Client: A glutamate on a loop of this target, the PKD domain of human polycystin-1, is ringed by light-chain side chains from my antibody Fv.

The target sequence is: GWLMVAASPNPAAVNTSVTLSAELAGGSGVVYTWSLEEGLSWETSEPFTTHSFPTPGLHLVTMTAGNPLGSANATVEVDVQVPVSGL

The starting design is: VH: QVQLVQSGAEVKKPGSSVKVSCKASGYTYTYLIISWVRQAPGQGLEYLGYIELEPGNKNYNDKFKGRVTITADKSTSTAYMELSSLRSEDTAVYYCARISLTKETGGIDVWGQGTMVTVSS VL: DVVMTQSPLSLPVTLGQPASISCRSSQSLVYASGSTLLYWFQQRPGQSPRRLIYKVSNRDSGVPDRFSGSGSGTDFTLKISRVEAEDVGVYYCMQGLNMPVTFGQGTKLEIK

Computed backbone of the complex, before any changes:
């Protein structure tokens, strides 16, 4: 099967909530692990999570989907920007 | 210049619980990530877990088998770590520590002063 | 869990002489971006740990240039070019790639 991760909104404003979502071709009992270059990693049982990015730039998010029979990962680049009006 | 200030030392009996607080001060608190690390007397560092103060994402070290609960109060920039079913081997200094929010560095960077928790009968 | 193994665990050093501490991880610490999430901390007697080096080789602000980090993949080294009295303490490596975060056992540096 195939595995995808998406971010919405993307581009996103600094300090605003971004929804990260996974889409799988198949699998049961899946645990989703979301990881960031900052060294953060957390798990969800749902194929989605949220995160707010406090610094502008391109942020790489890695998602690993796994169960006892195997795992796979995918990445998405979140383009984080400072809004033009400044606040 | 984030600074982390922890609650004071605690003496507990086996089987009870302890809740340690960690208040952040400085600039940019909405997107603060607080981890907890402990150090038994004369021993090394052991990670307990972390929480993002917003939106509340968290991770726990499975070693503690559900005995650790990490929470946060965004309005006061305070994180809490509660350890239940205390045993004598839980005697340790408990540190809170920030996980850096910048891509350049990442990882744990700023540590609180530590909270001594002594478990004895 | 990723196992972090330090050597030596005890390091007596003469003032002014170099010191070297090894850290080995049980698996690669390279993130998808190519960054290696390996960190070094110093804990002076009676104090909280302090970050010295982030991402293998980058000195944190205020860390003297006698401290340097190197390595790749699974093998890492912290060097102190000339040990000073203020360097006494315990040094820890840490990996930040896989949860739970794990630390090496610590290397106690002492002046002999």
């Amino acid at each position: 099967g195939w595995l995808m991760v998406a971010a919405s909104p993307n581009p996103a404003a600094v300090n605003t909530s971004v929804t990260l979502s996974a889409e799988l071709a198949g699998g049961s009992g899946v645990v989703y692990t979301w990881s960031l270059e900052e060294g953060l990693s957390w798990e969800t049982s749902e194929p989605f999570t949220t995160h707010s990015f406090p610094t502008p730039g391109l942020h790489l998010v890695t998602m690993t989907a796994g169960n006892p029979l195997g795992s796979a990962n995918a990445t998405v680049e979140v383009d984080v920007q400072v809004p033009v009006s400044g606040l | 210049q984030v600074q982390l200030v922890q609650s004071g030392a605690e003496v507990k009996k086996p089987g009870s619980s302890v809740k340690v607080s960690c208040k952040a001060s400085g600039y940019t608190y909405t997107y603060l990530i607080i981890s907890w690390v402990r150090q038994a007397p004369g021993q090394g560092l052991e990670y307990l877990g972390y929480i993002e103060l917003e939106p509340g994402n968290k991770n726990y070290n499975d070693k503690f088998k559900g005995r650790v609960t990490i929470t946060a109060d965004k309005s006061t920039s305070t994180a809490y770590m509660e350890l239940s079913s205390l045993r004598s081997e839980d005697t340790a200094v408990y540190y809170c520590a920030r996980i850096s929010l910048t891509k350049e560095t990442g990882g744990i960077d700023v540590w609180g002063q530590g909270t001594m928790v002594t478990v004895s009968s | 869990d990723v196992v972090m193994t330090q050597s030596p665990l005890s390091l007596p050093v003469t003032l002014g002489q170099p010191a070297s501490i090894s850290c080995r991880s049980s698996q690669s610490l390279v993130y998808a971006s190519g960054s290696t999430l390996l960190y070094w901390f110093q804990q002076r007697p009676g104090q909280s740990p302090r970050r010295l080096i982030y991402k293998v080789s980058n000195r944190d602000s205020g860390v003297p240039d006698r401290f340097s980090g190197s390595g790749s993949g699974t093998d890492f080294t912290l060097k102190i070019s000339r040990v000073e009295a203020e360097d006494v303490g315990v040094y820890y490596c840490m990996q930040g790639l896989n949860m739970p975060v794990t630390f090496g056992q610590g290397t106690k540096l002492e002046i002999k």

How do they meet?

Consultant: Every structure and binding effect here comes from a prediction model, not a laboratory test. Numbering runs sequentially along each chain. Antibody residues are marked heavy or light, and unmarked ones belong to the target.

Your glutamate is Glu37. It forms hydrogen bonds with light Ser33 and light Ser35, and a salt bridge with light Lys55. Light Tyr31 lies across Ser35, Leu36, Glu37, Leu60 and Thr62. Nearby, hydrophobic side chains from both chains gather around Leu40, while the heavy CDR3 loop reaches Pro54, Leu58 and His59.

Client: True or false: relative to the start, our first incumbent, light Ser33Ile would favor binding.

Consultant: False; predicted binding is far worse. The CDR1 serine donates a hydrogen bond to Glu37, and a branched, wholly nonpolar replacement may suit that spot poorly. This is tentative, because the candidate has no reliably modelled position on the target.

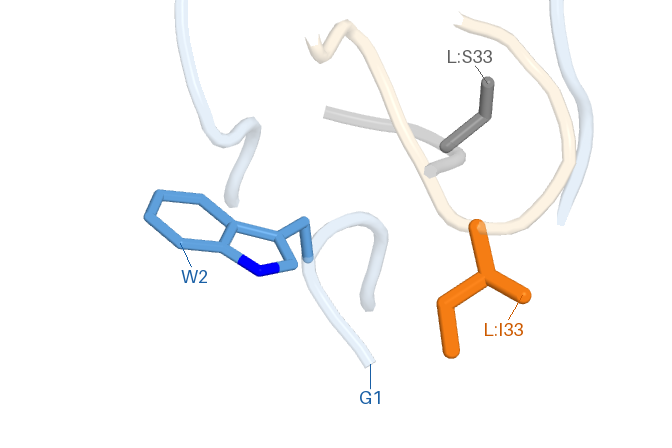
Light Ser33Ile, with the old binder overlaid on the new pose, shows the old side chain in gray, the new in orange, and target Gly1 and Trp2 in blue. Each close-up shows one of several predicted models, with close polar atoms joined by dashes; the discussion ignores those that don't recur across predictions.

Client: Would heavy Tyr31Asn + light Gly96Ser hurt the antibody's grip?

Consultant: No, it should improve greatly, and this candidate becomes the incumbent. In heavy CDR1, the tyrosine rests against Asn15, Ser52 and Pro54 and bonds to the Asn15 backbone, whereas asparagine only grazes His51 and Ser52. Light position 96, in CDR3, skims Gly39 either way. The contacts don't explain the gain, and neither swap can be credited alone.

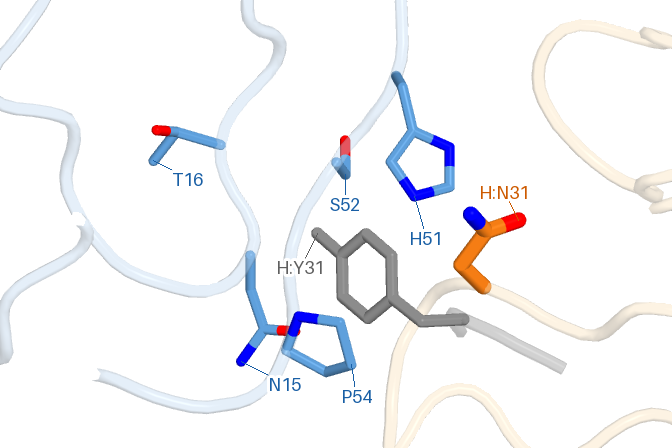
Heavy Tyr31Asn is shown with target Asn15, His51, Ser52 and Pro54.

Client: Is heavy Glu52Gln + light Leu37Tyr predicted to be the better binder?

Consultant: No, predicted far worse. The glutamine keeps heavy CDR2's hydrogen bond to His51. In light CDR1, leucine touches only Glu37, while tyrosine bonds to its backbone and spreads over Glu38 and Gly39. Meanwhile, heavy Gly107 loses its backbone bond with Glu38, and heavy Asn57 its bond to Trp42. Crowding by the ring or loss of the charge could be responsible.

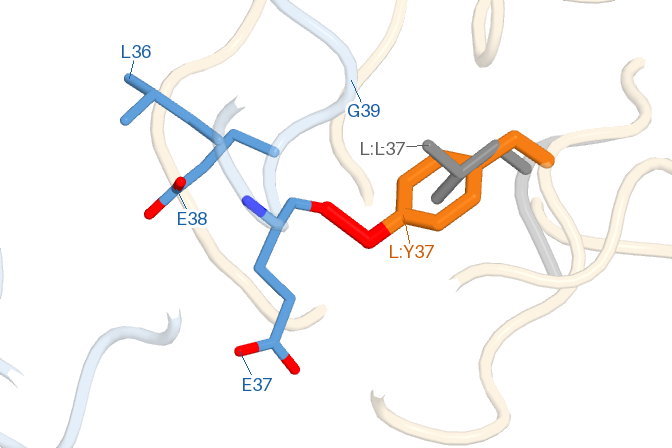
Light Leu37Tyr is shown with target Glu37, Glu38 and Gly39.

Client: True or false: heavy Thr102Tyr + heavy Lys103Ile would improve on the incumbent.

Consultant: False; computed binding is about the same, so the incumbent stays. In CDR3, tyrosine settles against Thr55, which threonine only brushes. Isoleucine keeps the lysine's contact with His59 and adds Glu37, but gives up Leu58 and the hydrogen bond to its backbone.

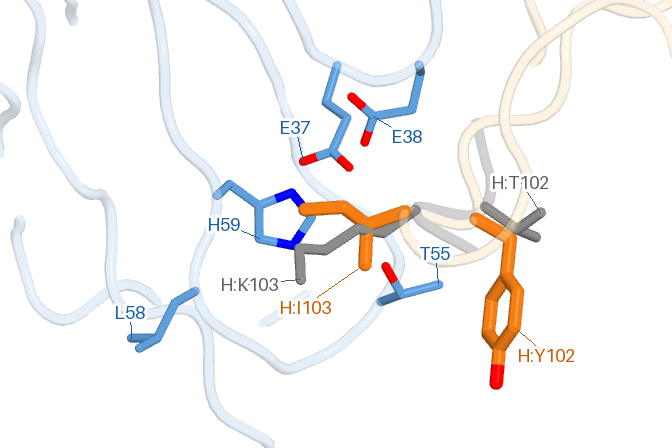
Heavy Thr102Tyr + heavy Lys103Ile is shown with target Glu37, Thr55, Leu58 and His59.

Client: Would heavy Lys103Ile alone hurt the grip?

Consultant: Yes, it is expected to weaken binding. Isoleucine sits against Gly57 and His59, again without Leu58, and new contacts from heavy Leu101 apparently don't make up for it. Lysine's reach and polar tip may fit better here. The comparison also suggests that heavy Tyr102 offsets this cost in the paired candidate.

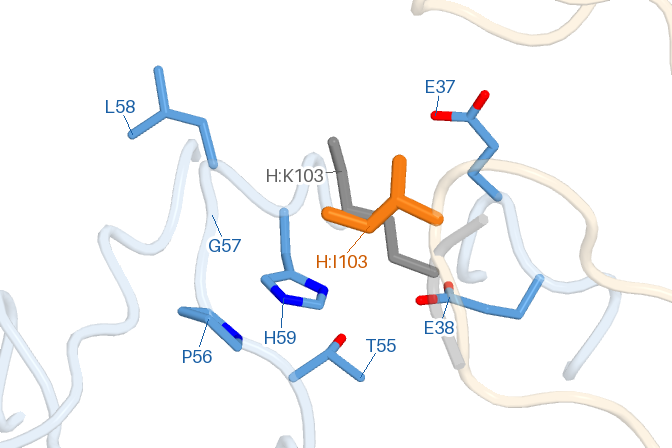
Heavy Lys103Ile is shown with target Gly57, Leu58 and His59.

Client: Is heavy Ser100His predicted to bind better?

Consultant: No, predicted far worse. This CDR3 serine hardly reaches Glu38, and histidine hardly reaches Thr55. Elsewhere, heavy Lys103 leaves His59 and light Met99 leaves Ser41, while heavy CDR1 gains contacts around Asn15. I infer that the larger side chain disturbs how the loops sit.

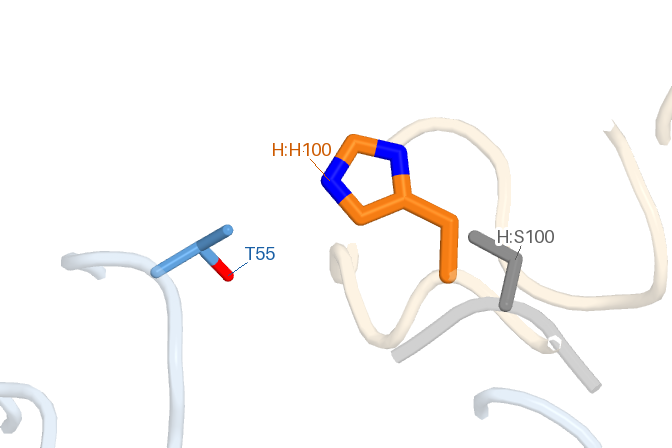
Heavy Ser100His is shown with target Thr55.

Client: True or false: heavy Lys103Gly + light Tyr31Glu would favor binding.

Consultant: False; it strongly disfavors binding in the model. Glycine keeps no stable contact where lysine meets Leu58 and His59. Glutamate replaces the tyrosine's broad packing and hydrogen bonds with a bond to the Glu38 backbone, bringing like charges together. The antibody shifts, and light Ser33 and light Ser35 release their bonds to Glu37. Either swap may contribute.

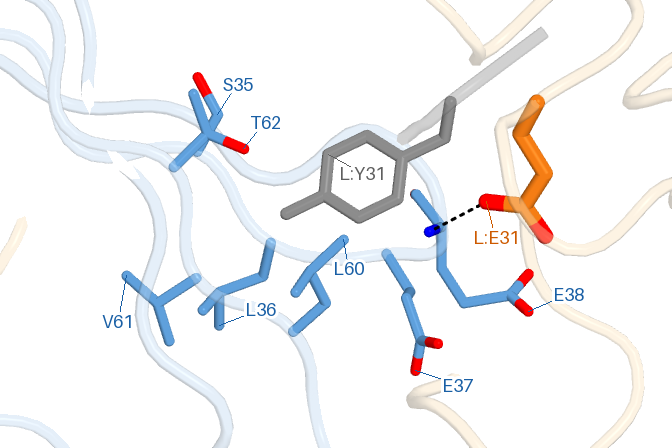
Light Tyr31Glu is shown with target Glu37, Glu38, Leu60 and Thr62.

Client: Would heavy Ile33Val loosen the hold?

Consultant: No, predicted binding improves, making this the incumbent. Both CDR1 side chains lie against Leu40, but with valine, heavy Leu101 also reaches Leu40 and His51, and light Lys55 presses against Glu37. Removing a methyl group plausibly lets the neighbors settle closer.

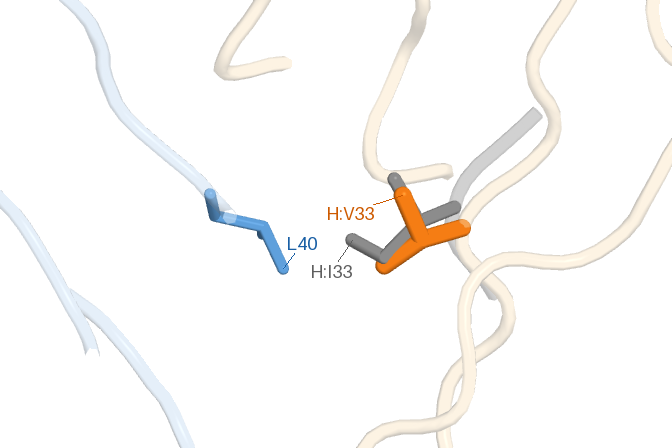
Heavy Ile33Val is shown with target Leu40.

Client: Is heavy Thr102Asp predicted to be the better binder?

Consultant: Yes, predicted slightly better, and the swap is carried forward. The incumbent's threonine now rests on Thr55, as does aspartate. Next door, heavy Lys103 gains contact with Gly57 and loses its bond to the Leu58 backbone. That exchange doesn't clearly explain the small gain.

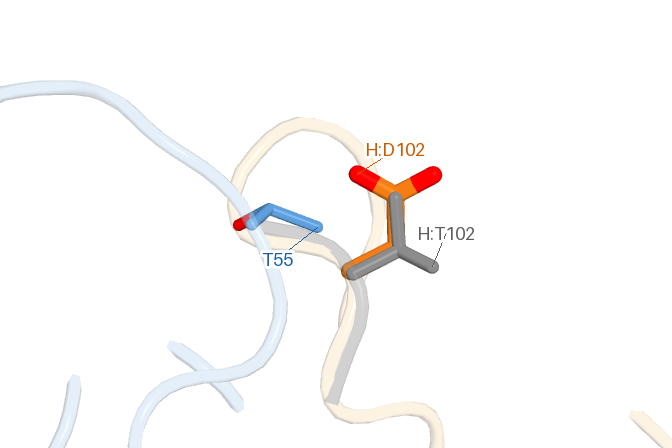
Heavy Thr102Asp is shown with target Thr55.

Client: True or false: heavy Ser100Arg + light Tyr31His would beat the incumbent.

Consultant: False; modelled binding is far weaker. Arginine, like serine, scarcely meets Glu38 and forms no salt bridge. Histidine keeps bonds to Thr62 and the Ser35 backbone but covers less of the target than tyrosine, and heavy Leu101 slips off Leu40. Bulk at heavy position 100 is again a suspect, though the smaller ring may share the blame.

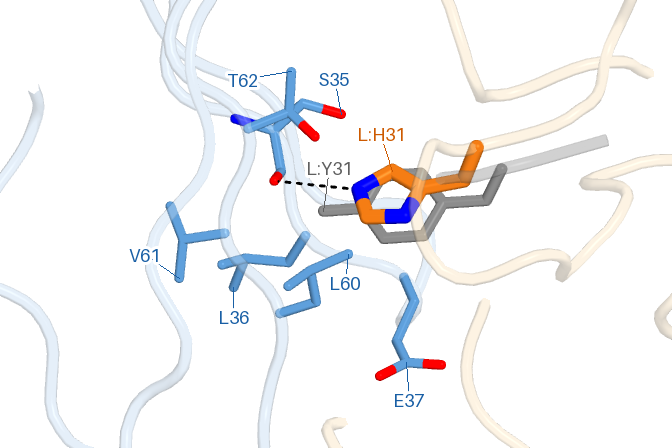
Light Tyr31His is shown with target Ser35, Leu36, Glu37, Leu60 and Thr62.

Client: Would heavy Pro55Asp + light Ser33Asn hurt the grip?

Consultant: No, predicted binding holds steady, and the incumbent remains. The heavy CDR2 proline just brushes Thr50, whereas aspartate bonds to Thr50 and Ser52 and leans on His51. Asparagine preserves the serine's bond to Glu37. Losses elsewhere, including heavy Tyr50's packing against Ser41, may cancel the additions.

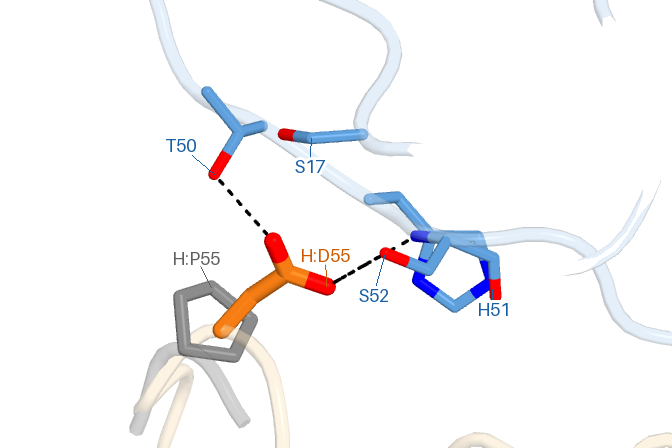
Heavy Pro55Asp is shown with target Thr50, His51 and Ser52.

Client: Is light Ser96Phe predicted to bind better?

Consultant: No, predicted worse. Serine only skims Gly39, while phenylalanine presses on Glu38 and Gly39, and light Lys55 loses its packing against Glu37. There may be too little room beside this stretch of the target for a large ring.

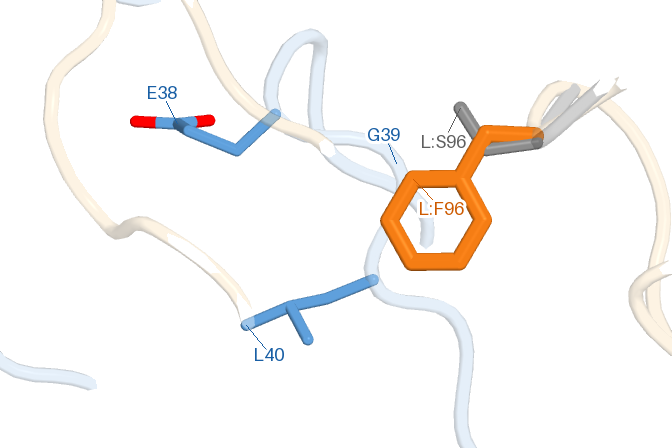
Light Ser96Phe is shown with target Glu38, Gly39 and Leu40.

Client: True or false: light Ser33Tyr would favor binding.

Consultant: False; binding is expected to be about unchanged, so serine stays. Tyrosine drops the bond to Glu37, lies against Leu60, Thr75 and Glu77, and bonds to Glu77. Light Lys55 loses its salt bridge too, so the new contacts seem to balance the old. Unlike isoleucine, tyrosine still offers a hydrogen-bond donor, which may be why it is tolerated.

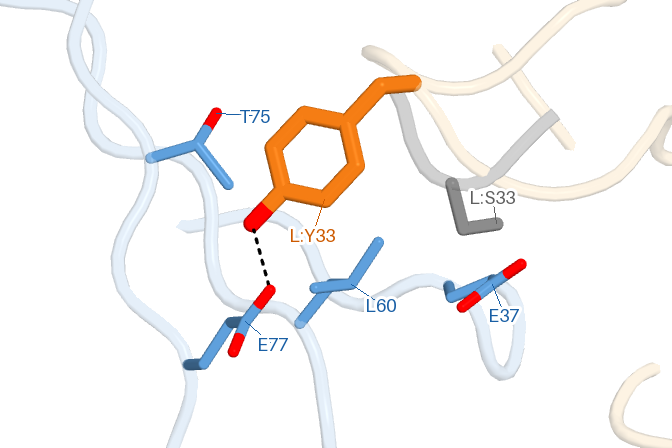
Light Ser33Tyr is shown with target Glu37, Leu60, Thr75 and Glu77.

Client: Would heavy Glu52Asp weaken the hold?

Consultant: No, computed binding stays level, and the incumbent keeps its place. The shorter acid still bonds to His51, so either length appears to serve. Heavy Asn57 loses its bond to Trp42, while heavy Thr30 gains one to Asn15.

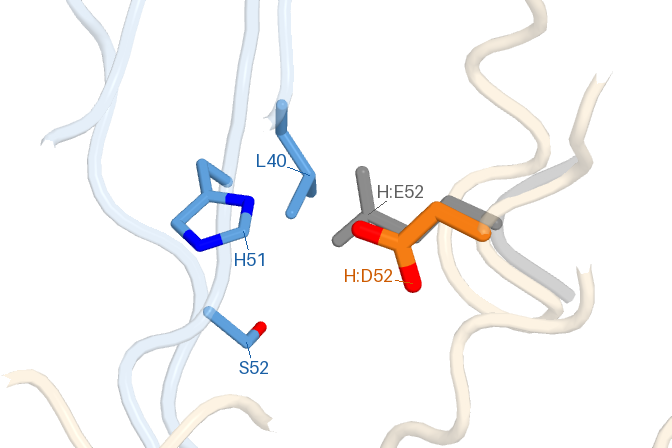
Heavy Glu52Asp is shown with target Leu40, His51 and Ser52.

Client: Is light Tyr31Phe predicted to be the better binder?

Consultant: No, predicted comparable, so it isn't adopted. Phenylalanine loses the hydrogen bonds to Ser35, Leu60 and Thr62 but covers the same residues as tyrosine. This suggests that the ring's packing matters more than its hydroxyl.

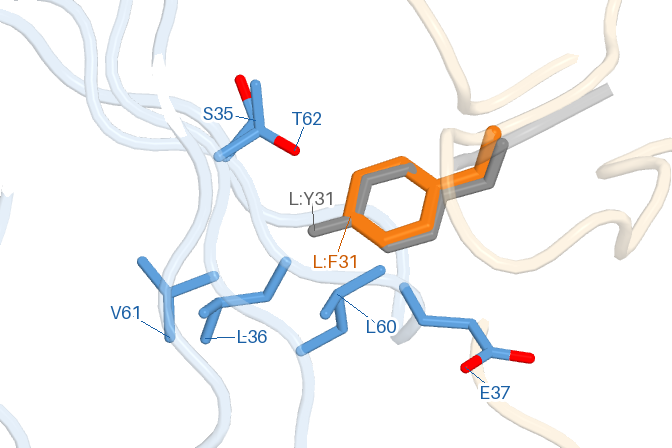
Light Tyr31Phe is shown with target Ser35, Leu36, Glu37, Leu60 and Thr62.

Client: True or false: heavy Val33Ala would improve on the incumbent.

Consultant: False; predicted binding hardly moves, and valine stays. Alanine only just reaches Leu40, which valine rests against, while heavy Tyr29 and heavy Thr30 pick up contacts with Thr55 and Asn15, respectively. Avoiding excess bulk here seems to count for more than direct contact.

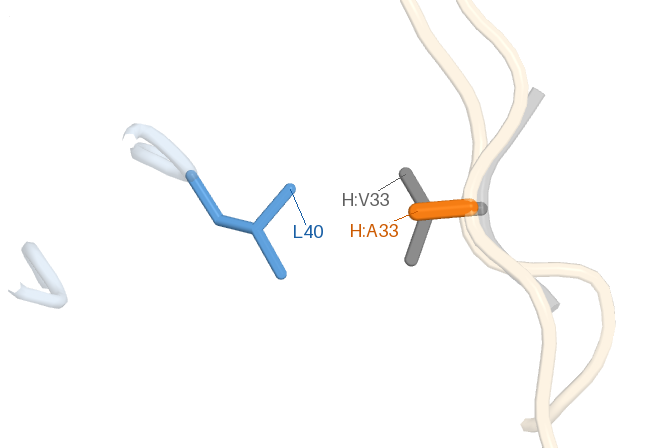
Heavy Val33Ala is shown with target Leu40.

Client: Would heavy Pro55Asp alone hurt the grip?

Consultant: No, it is expected to hold steady, leaving the incumbent in place. In place of proline's faint touch on Thr50, aspartate bonds to Ser17, Thr50 and Ser52. Some packing is lost at Ser41, Thr55 and Leu60. Polar groups must shed water to bond with each other, which may also limit the gain.

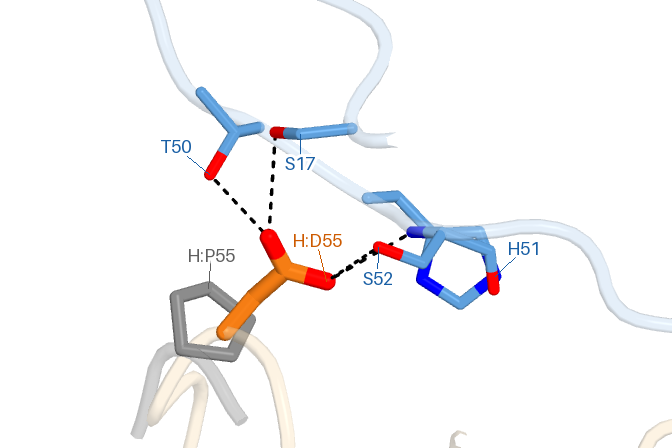
Heavy Pro55Asp is shown with target Ser17, Thr50, His51 and Ser52.

Client: Which design comes out best overall?

Consultant: The one carrying heavy Tyr31Asn + heavy Ile33Val + heavy Thr102Asp + light Gly96Ser. It is predicted to bind far better than the start, with a confidently modelled interface.

Its sequence is: VH: QVQLVQSGAEVKKPGSSVKVSCKASGYTYTNLVISWVRQAPGQGLEYLGYIELEPGNKNYNDKFKGRVTITADKSTSTAYMELSSLRSEDTAVYYCARISLDKETGGIDVWGQGTMVTVSS VL: DVVMTQSPLSLPVTLGQPASISCRSSQSLVYASGSTLLYWFQQRPGQSPRRLIYKVSNRDSGVPDRFSGSGSGTDFTLKISRVEAEDVGVYYCMQSLNMPVTFGQGTKLEIK

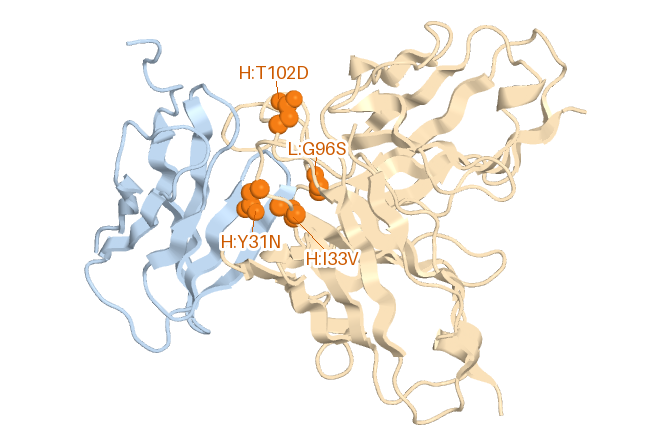
The whole final complex shows the target in pale blue, the binder in pale orange, and side chains that differ from the start as orange spheres.

Client: What does this target want from a binder?

Consultant: The predictions favor tyrosine or phenylalanine at light 31, lying across Leu36, Leu60 and Thr62. Around Glu37 they favor polar partners: serine, asparagine or tyrosine at light 33, rather than isoleucine, alongside light Ser35 and light Lys55.

At Leu40, they favor a small nonpolar residue at heavy 33, valine or alanine. Heavy Tyr50, heavy Ile99, heavy Leu101 and light Met99 complete that cluster, though no candidate varies them. Either acid at heavy 52 serves His51. Lysine beats isoleucine at heavy 103 when swapped alone, and aspartate has a slight edge over threonine at heavy 102.

The large predicted gain comes with asparagine at heavy 31 and serine at light 96 together. The predictions argue against bulk at heavy 100 and light 96, even though the serines there scarcely touch the target. Glutamate or histidine at light 31, tyrosine at light 37 and glutamine at heavy 52 are suspect, but only from paired swaps. Overall, the predictions favor side chains that fit the available room over those that simply add contacts.